Side-chain choices for a minibinder against an L,D-transpeptidase

How does a small helical protein grip a surface where acidic side chains, which are costly to pull out of water, lie among threonines, prolines and small hydrophobic groups? That is the problem posed by this site on an L,D-transpeptidase from Gammaproteobacteria.

Target sequence: MNNTPEQILNTKDLTNKHGDSPDGKLIHVSVNLQQLALYAHDQLLQRWPVSTALNGIGNRNGSFKTPTGIHRIAEMIGDGTVPGTVFKGRVATDQCVDPDARPSATDEDLITSRILWLQGLEPGINQGGEVDSHQRYIYIHGTANEARIGEPVSQGCIRMTNTDVITLFEQVKPGTLVVIHA

Our starting binder, 94 residues long: EEERILEAAMREIRREVPGLSRGELREIRRLGRKSVRKAVRVNDWRSFNKILYAFYRDLKRMGLPPSQIKKAYKIMSKALKEVFKLALARRARQ

In silico complex, binder last:
Amino acid sequence: MNNTPEQILNTKDLTNKHGDSPDGKLIHVSVNLQQLALYAHDQLLQRWPVSTALNGIGNRNGSFKTPTGIHRIAEMIGDGTVPGTVFKGRVATDQCVDPDARPSATDEDLITSRILWLQGLEPGINQGGEVDSHQRYIYIHGTANEARIGEPVSQGCIRMTNTDVITLFEQVKPGTLVVIHA
Amino acid sequence: EEERILEAAMREIRREVPGLSRGELREIRRLGRKSVRKAVRVNDWRSFNKILYAFYRDLKRMGLPPSQIKKAYKIMSKALKEVFKLALARRARQ
Repeated sequence: MNNTPEQILNTKDLTNKHGDSPDGKLIHVSVNLQQLALYAHDQLLQRWPVSTALNGIGNRNGSFKTPTGIHRIAEMIGDGTVPGTVFKGRVATDQCVDPDARPSATDEDLITSRILWLQGLEPGINQGGEVDSHQRYIYIHGTANEARIGEPVSQGCIRMTNTDVITLFEQVKPGTLVVIHA
Repeated sequence: EEERILEAAMREIRREVPGLSRGELREIRRLGRKSVRKAVRVNDWRSFNKILYAFYRDLKRMGLPPSQIKKAYKIMSKALKEVFKLALARRARQ
């Protein structure tokens, strides 16, 4: 699918089909570009680099691929936590990576700073059964491995730098629509 | 109003973050006031988040234990966000 501005910016059709997106906001994730764009009322506000799955696009449980299609933010976790806070099982730990230190290229990728937990809105495609993005724990989240942002190296989630995910987090709400595709 | 918000945050920090010395409390207030002055002048969340990062970095440079940093940051970041939102609202009315 070609990610033209008209297709990306038609939030009215999406909200009519899937319910209102708070404040007219839309998140668009382009896997081919490794970019996340935030729109409000069909106007581009900001664009950030991301890292999606190494294995590419796919919706099946256990595929380690980034799911496509129409999603929403179901839950937002980490408000008020110190930048670089490490999460395990969606619970903040006492561990904190320094977001201003030179990024570590370690083997371990940590979920940091903020979690935007996604829910698919298309039954049989990204919702339900073996293709449920929410049950797969697909997030937009911060990472300890910021050096790799811009490269597809995740196991399904959409990774952002700690600064960028915090900036995004402050501008969206539960219910904000998220469209993921090539 | 911004000063009232800052002082309320400082009272909460004194109450909720035990073990801070009087000098440490004074420095946290100074850093918070510096952040307030910046927060009233910015127009967007990206710029505001840079102010929050700077405040966090300054707390780390004080050498406080991580638990004190986390508690003080959480309290002050809430206050700074309130200050920023008030400043945005005032500009929208002008």

Nothing here has been assayed, and all structures and effects on binding are computed. The binder meets the target through helices 3 and 4. We compare each mutant with the parent sequence, meaning the best design so far.

1. Q: Binder K81, on helix 4, forms salt bridges with target D79 and E170. Is binding preserved with K to E at position 81? A: No, predicted binding is reduced. The mutant cannot be placed reliably, but an acid facing two acids would probably be repelled. We keep K81.

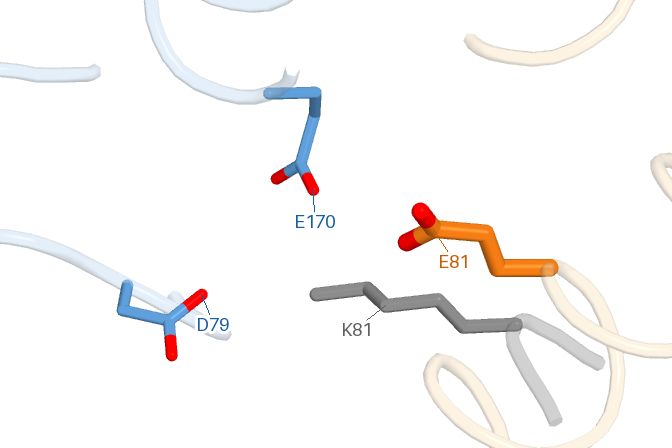
K to E at position 81, with the old side chain gray, the new one orange, and target D79 and E170 blue. In every panel, a dashed line is a polar contact in that particular model; only those that persist from model to model count as bonds in the text.

2. Q: Binder Y56, on helix 3, rests against target V82. Does Y to I at position 56 weaken or strengthen the association? A: It weakens it greatly, by prediction. No trustworthy arrangement of the complex emerges; perhaps isoleucine cannot cover the surface that the ring does. Y56 stays.

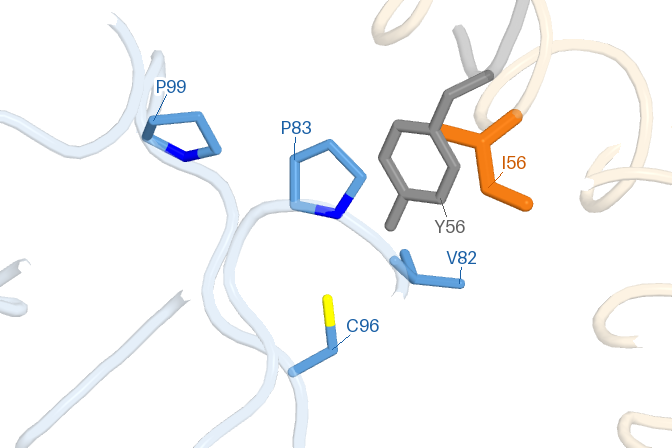
Y to I at position 56, with target V82, P83, C96 and P99.

3. Q: Binder W45, on helix 3, lies against target E170 and Q171. Does W to F at position 45 reduce affinity? A: No, predicted affinity seems steady. Phenylalanine leans on target T167 instead, and binder Y53 picks up target D98. Either ring apparently serves, and we retain W45.

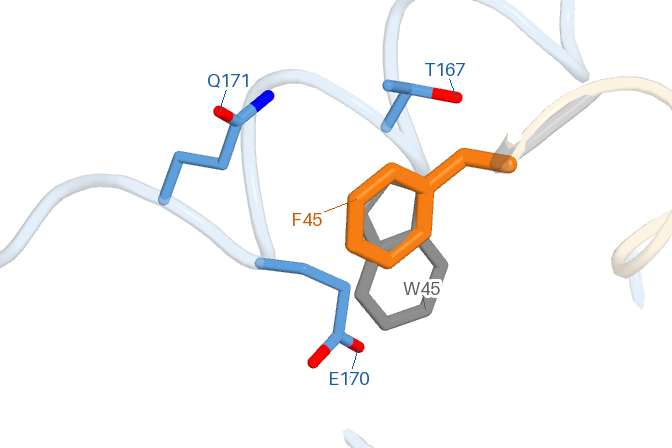
W to F at position 45, with the old binder laid onto the new pose beside target T167, E170 and Q171.

4. Q: Binder N49, on helix 3, hydrogen-bonds to target T167. With N to V at position 49, does the binder hold on as well as before? A: Yes, and far better in the prediction. Valine nestles against target T163, I166 and T167, suggesting that nonpolar contact with this helix is worth more than the hydrogen bond. This mutant becomes the parent sequence.

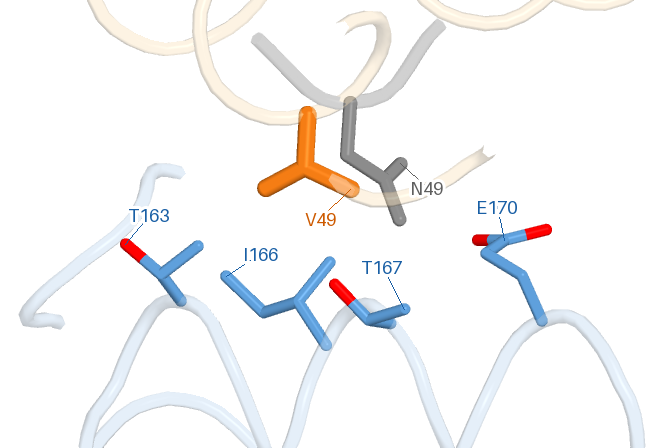
N to V at position 49, with target T163, I166, T167 and E170.

5. Q: Binder V36, on helix 2, makes no lasting contact with the target. Would V to A at position 36 be preferred over the parent sequence? A: Yes, it is predicted to bind better. Alanine has no steady partner either, although binder Y53 gains a hydrogen bond to target T163. The effect may be indirect, as contacts at this position do not explain it. We carry A36 forward.

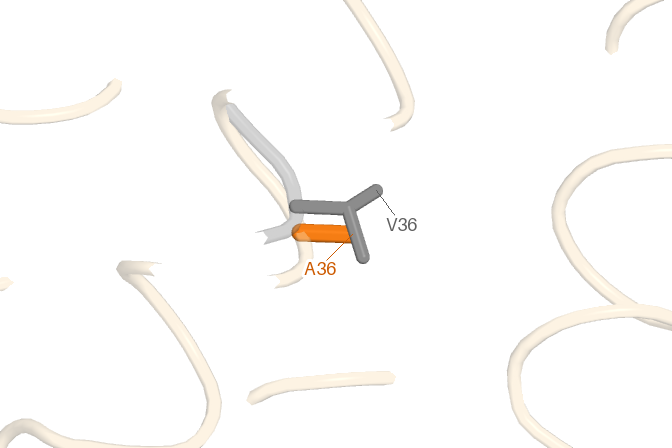
V to A at position 36, with no target residue near enough to draw.

6. Q: Binder K81 pairs with target D79 and E170. Is binding preserved with K to H at position 81? A: No, computed binding is greatly reduced. Histidine only grazes E170, and is probably too short and too seldom charged to bridge the two acids. We keep lysine.

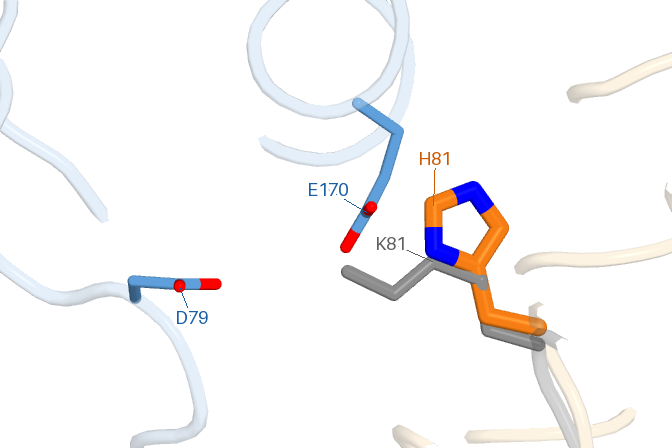
K to H at position 81, with target D79 and E170.

7. Q: In the parent sequence, binder Y56 covers target V82 and P83. Does Y to K at position 56 weaken or strengthen the association? A: It sharply weakens the modelled association. The mutant's placement is uncertain, but a flexible, charged chain seems a poor substitute for a ring on this nonpolar patch. Tyrosine stays.

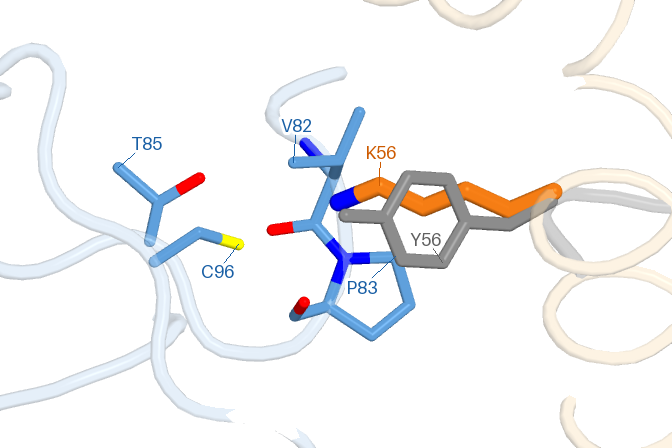
Y to K at position 56, with the mutant laid onto the earlier design's pose beside target V82, P83, T85 and C96.

8. Q: Binder R46, on helix 3, forms a salt bridge with target D164. Does R to Q at position 46 reduce affinity? A: No, predicted affinity seems to increase. Glutamine hydrogen-bonds to the target's own Q46, W48 and D164 and rests on its T167, while binder K70 gains a hydrogen bond to the backbone of target D94. A smaller, neutral residue may fit more easily here. This mutant becomes the parent sequence.

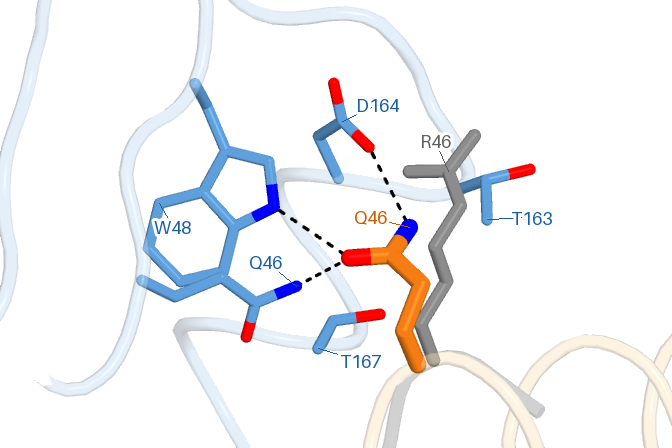
R to Q at binder position 46, with target Q46, W48, T163, D164 and T167.

9. Q: Binder K81 spans target D79 and E170. With K to N at position 81, does the binder hold on as well as before? A: No, it is expected to hold on less well. Asparagine hydrogen-bonds to E170, but the salt bridges vanish, as does binder K70's bond to the backbone of target D94. A neutral amide apparently cannot replace the charge, so lysine remains.

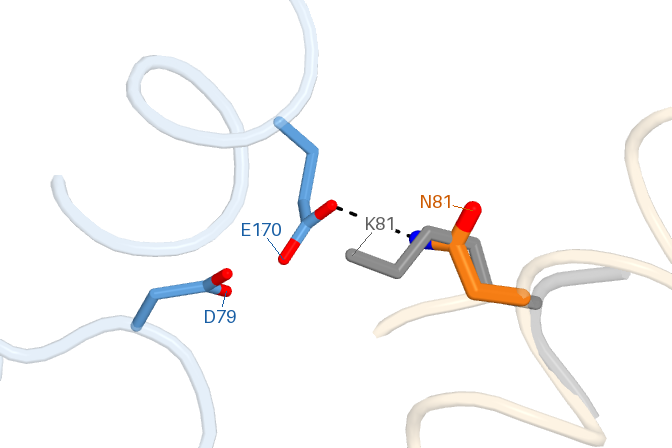
K to N at position 81, with target D79 and E170.

10. Q: Binder Q46 hydrogen-bonds to target Q46, W48 and D164 and touches T167. Would Q to H at position 46 be preferred? A: No, the parent sequence is predicted to bind better, and we keep it. Histidine merely brushes target Q46, T163, D164 and T167, perhaps because its rigid ring sits awkwardly among them.

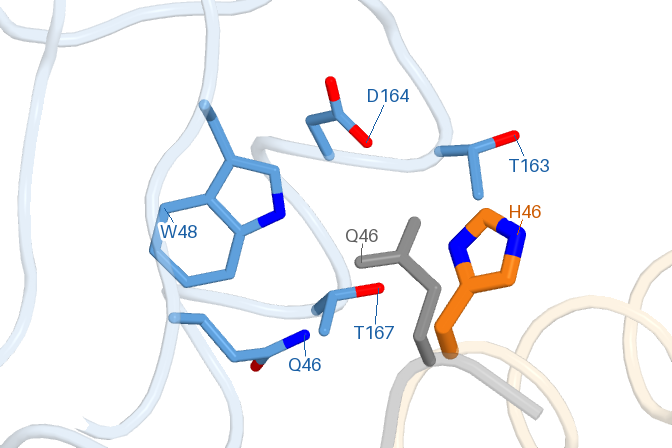
Q to H at binder position 46, with target Q46, W48, T163, D164 and T167.

11. Q: Binder K81 offers its charge to target D79 and E170. Is binding preserved with K to Y at position 81? A: No, predicted binding falls steeply. Tyrosine hydrogen-bonds to E170, while binder Q46 loses contact with target T167, binder K74 with target G80, and binder K70 with the backbone of target D94. Beyond removing the charge, the bulky ring may disturb the wider interface. We keep K81.

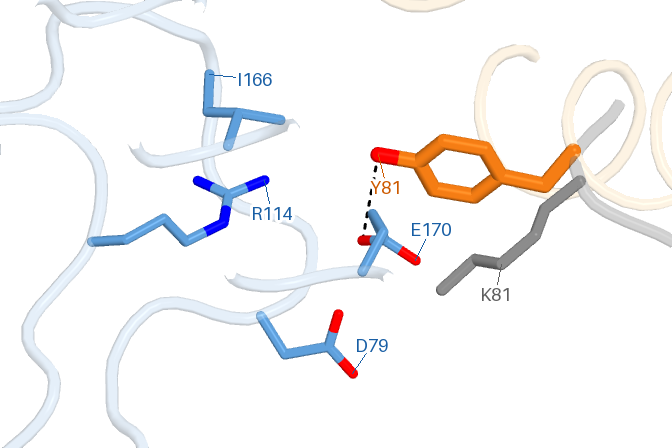
K to Y at position 81, with target D79, R114, I166 and E170.

12. Q: Binder V49 sits against target I166 and T167. Does V to T at position 49 weaken or strengthen the association? A: It does neither, as modelled. Threonine contacts target T163 and I166 and hydrogen-bonds to T167. Its branched shape resembles valine's, which probably preserves the fit. Valine stays.

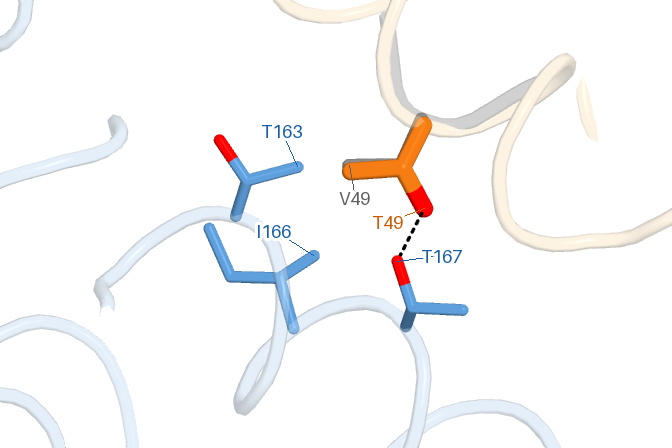
V to T at position 49, with target T163, I166 and T167.

13. Q: Binder Q46 has hydrogen bonds to target Q46, W48 and D164. Does Q to L at position 46 reduce affinity? A: No, computed affinity seems steady. Leucine makes only glancing contact with target T163 and T167, so glutamine's advantage over arginine may owe little to those hydrogen bonds. The parent sequence is unchanged.

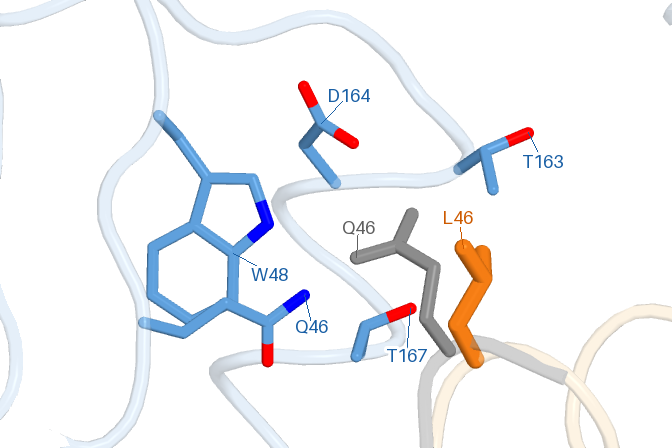
Q to L at binder position 46, with target Q46, W48, T163, D164 and T167.

14. Q: Binder V49 presses on target I166 and T167. With V to N at position 49, restoring the starting residue, does the binder hold on as well? A: No, its predicted hold is weaker. Asparagine hydrogen-bonds to T167 and binder Y53 engages target D100, but binder Q46 loses target W48, D164 and T167. The likely cost is the snug fit of a branched side chain. We keep V49.

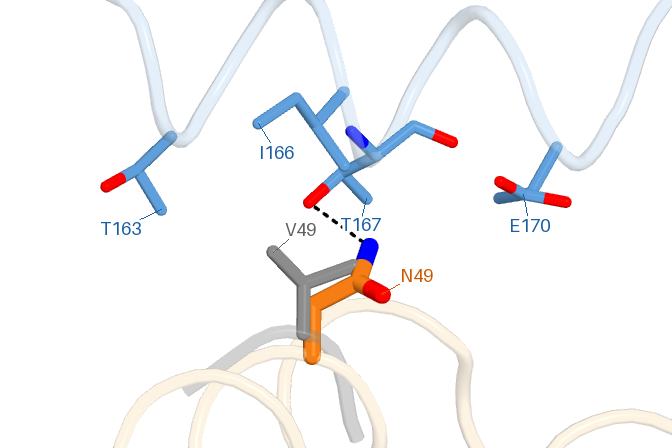
V to N at position 49, with target T163, I166, T167 and E170.

15. Q: Binder K60, on helix 3, forms a salt bridge with target D98. Would K to Y at position 60 be preferred over the parent sequence? A: No; neither is predicted to bind better. Tyrosine lies on target D98 and P99, binder R61 pairs with target D100, and binder V49 reaches target T163. These gains may offset the lost bridge. K60 remains.

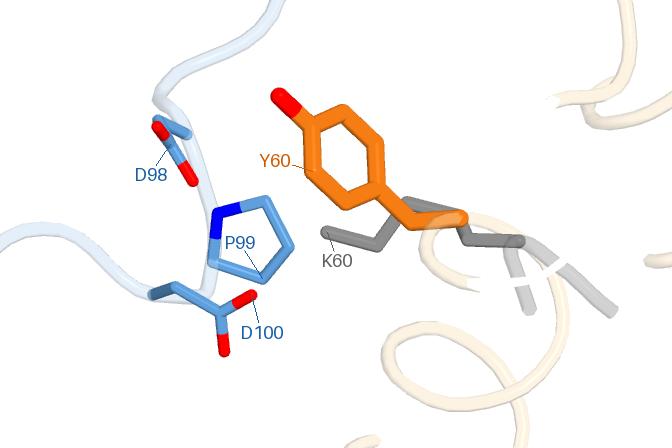
K to Y at position 60, with target D98, P99 and D100.

16. Q: Binder Y56 lies over target V82 and P83. Does Y to R at position 56 weaken or strengthen the association? A: It weakens the predicted association severely. Arginine still touches V82 and forms a salt bridge with target D98, but lets go of P83, and binder K70 loses its bond to the backbone of target D94. A new charge pair seems unable to repay the loss of the ring, so we keep tyrosine.

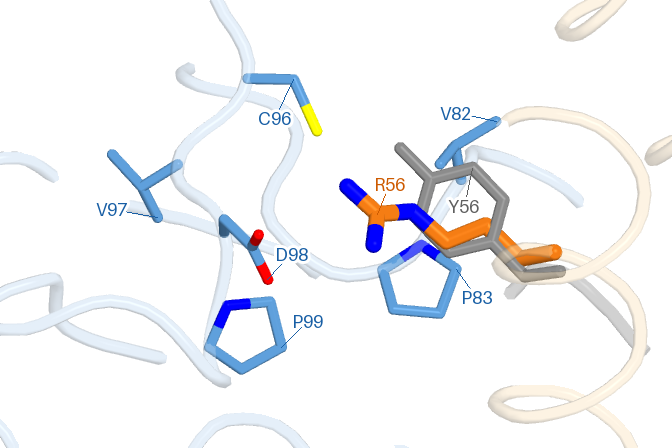
Y to R at position 56, with target V82, P83, C96, V97, D98 and P99.

17. Q: Binder Q46 engages target Q46, W48, D164 and T167. Does Q to T at position 46 reduce affinity? A: No, predicted affinity is essentially preserved. Threonine keeps only the hydrogen bond to target Q46, again suggesting that the full network is dispensable. Glutamine stays.

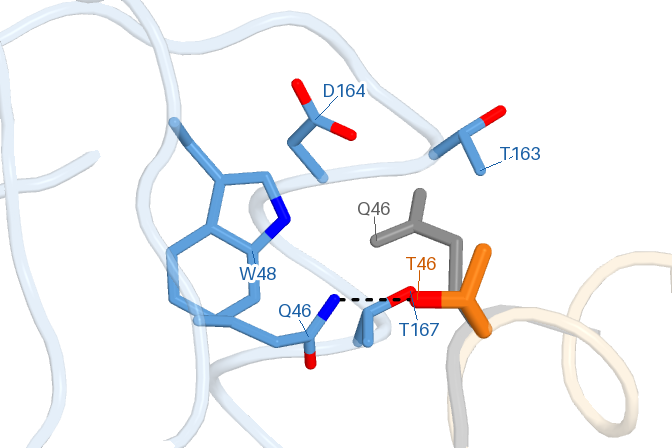
Q to T at binder position 46, with target Q46, W48, T163, D164 and T167.

The best design overall carries three mutations: V to A at position 36, R to Q at position 46, and N to V at position 49. It is predicted to bind far better than the start, with a confidently modelled interface.

Final sequence: EEERILEAAMREIRREVPGLSRGELREIRRLGRKSARKAVRVNDWQSFVKILYAFYRDLKRMGLPPSQIKKAYKIMSKALKEVFKLALARRARQ

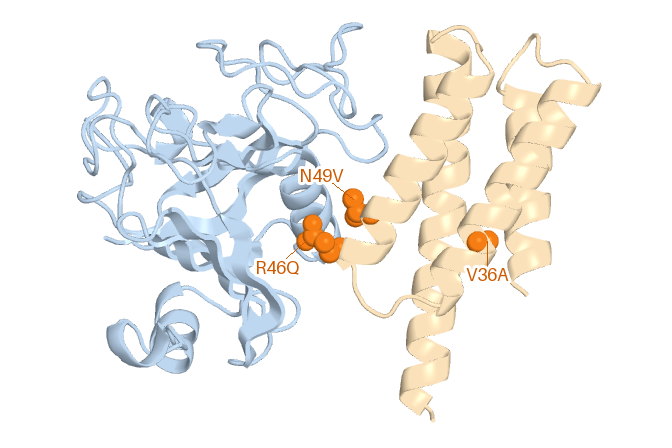
The whole final complex, with the target pale blue, the binder pale orange, and side chains that differ from the start as orange spheres.

So what does this target want from a binder? The predictions favor lysine at binder position 81, between target D79 and E170; tyrosine at 56, over target V82 and P83; and a small branched residue, valine or threonine, at 49, against target I166 and T167. Around these, binder Y53 and Y73 also cover target P83, while binder R57 and K70 pair with target D100 and D94, although no mutant tests those four binder residues.

The predictions allow more freedom elsewhere on the binder: glutamine, leucine or threonine at 46, tryptophan or phenylalanine at 45, and lysine or tyrosine at 60. Away from the interface, they prefer alanine to valine at 36. They argue against arginine or histidine at 46, asparagine at 49, giving up the positive charge at 81, and trading the ring at 56 for an aliphatic or basic side chain.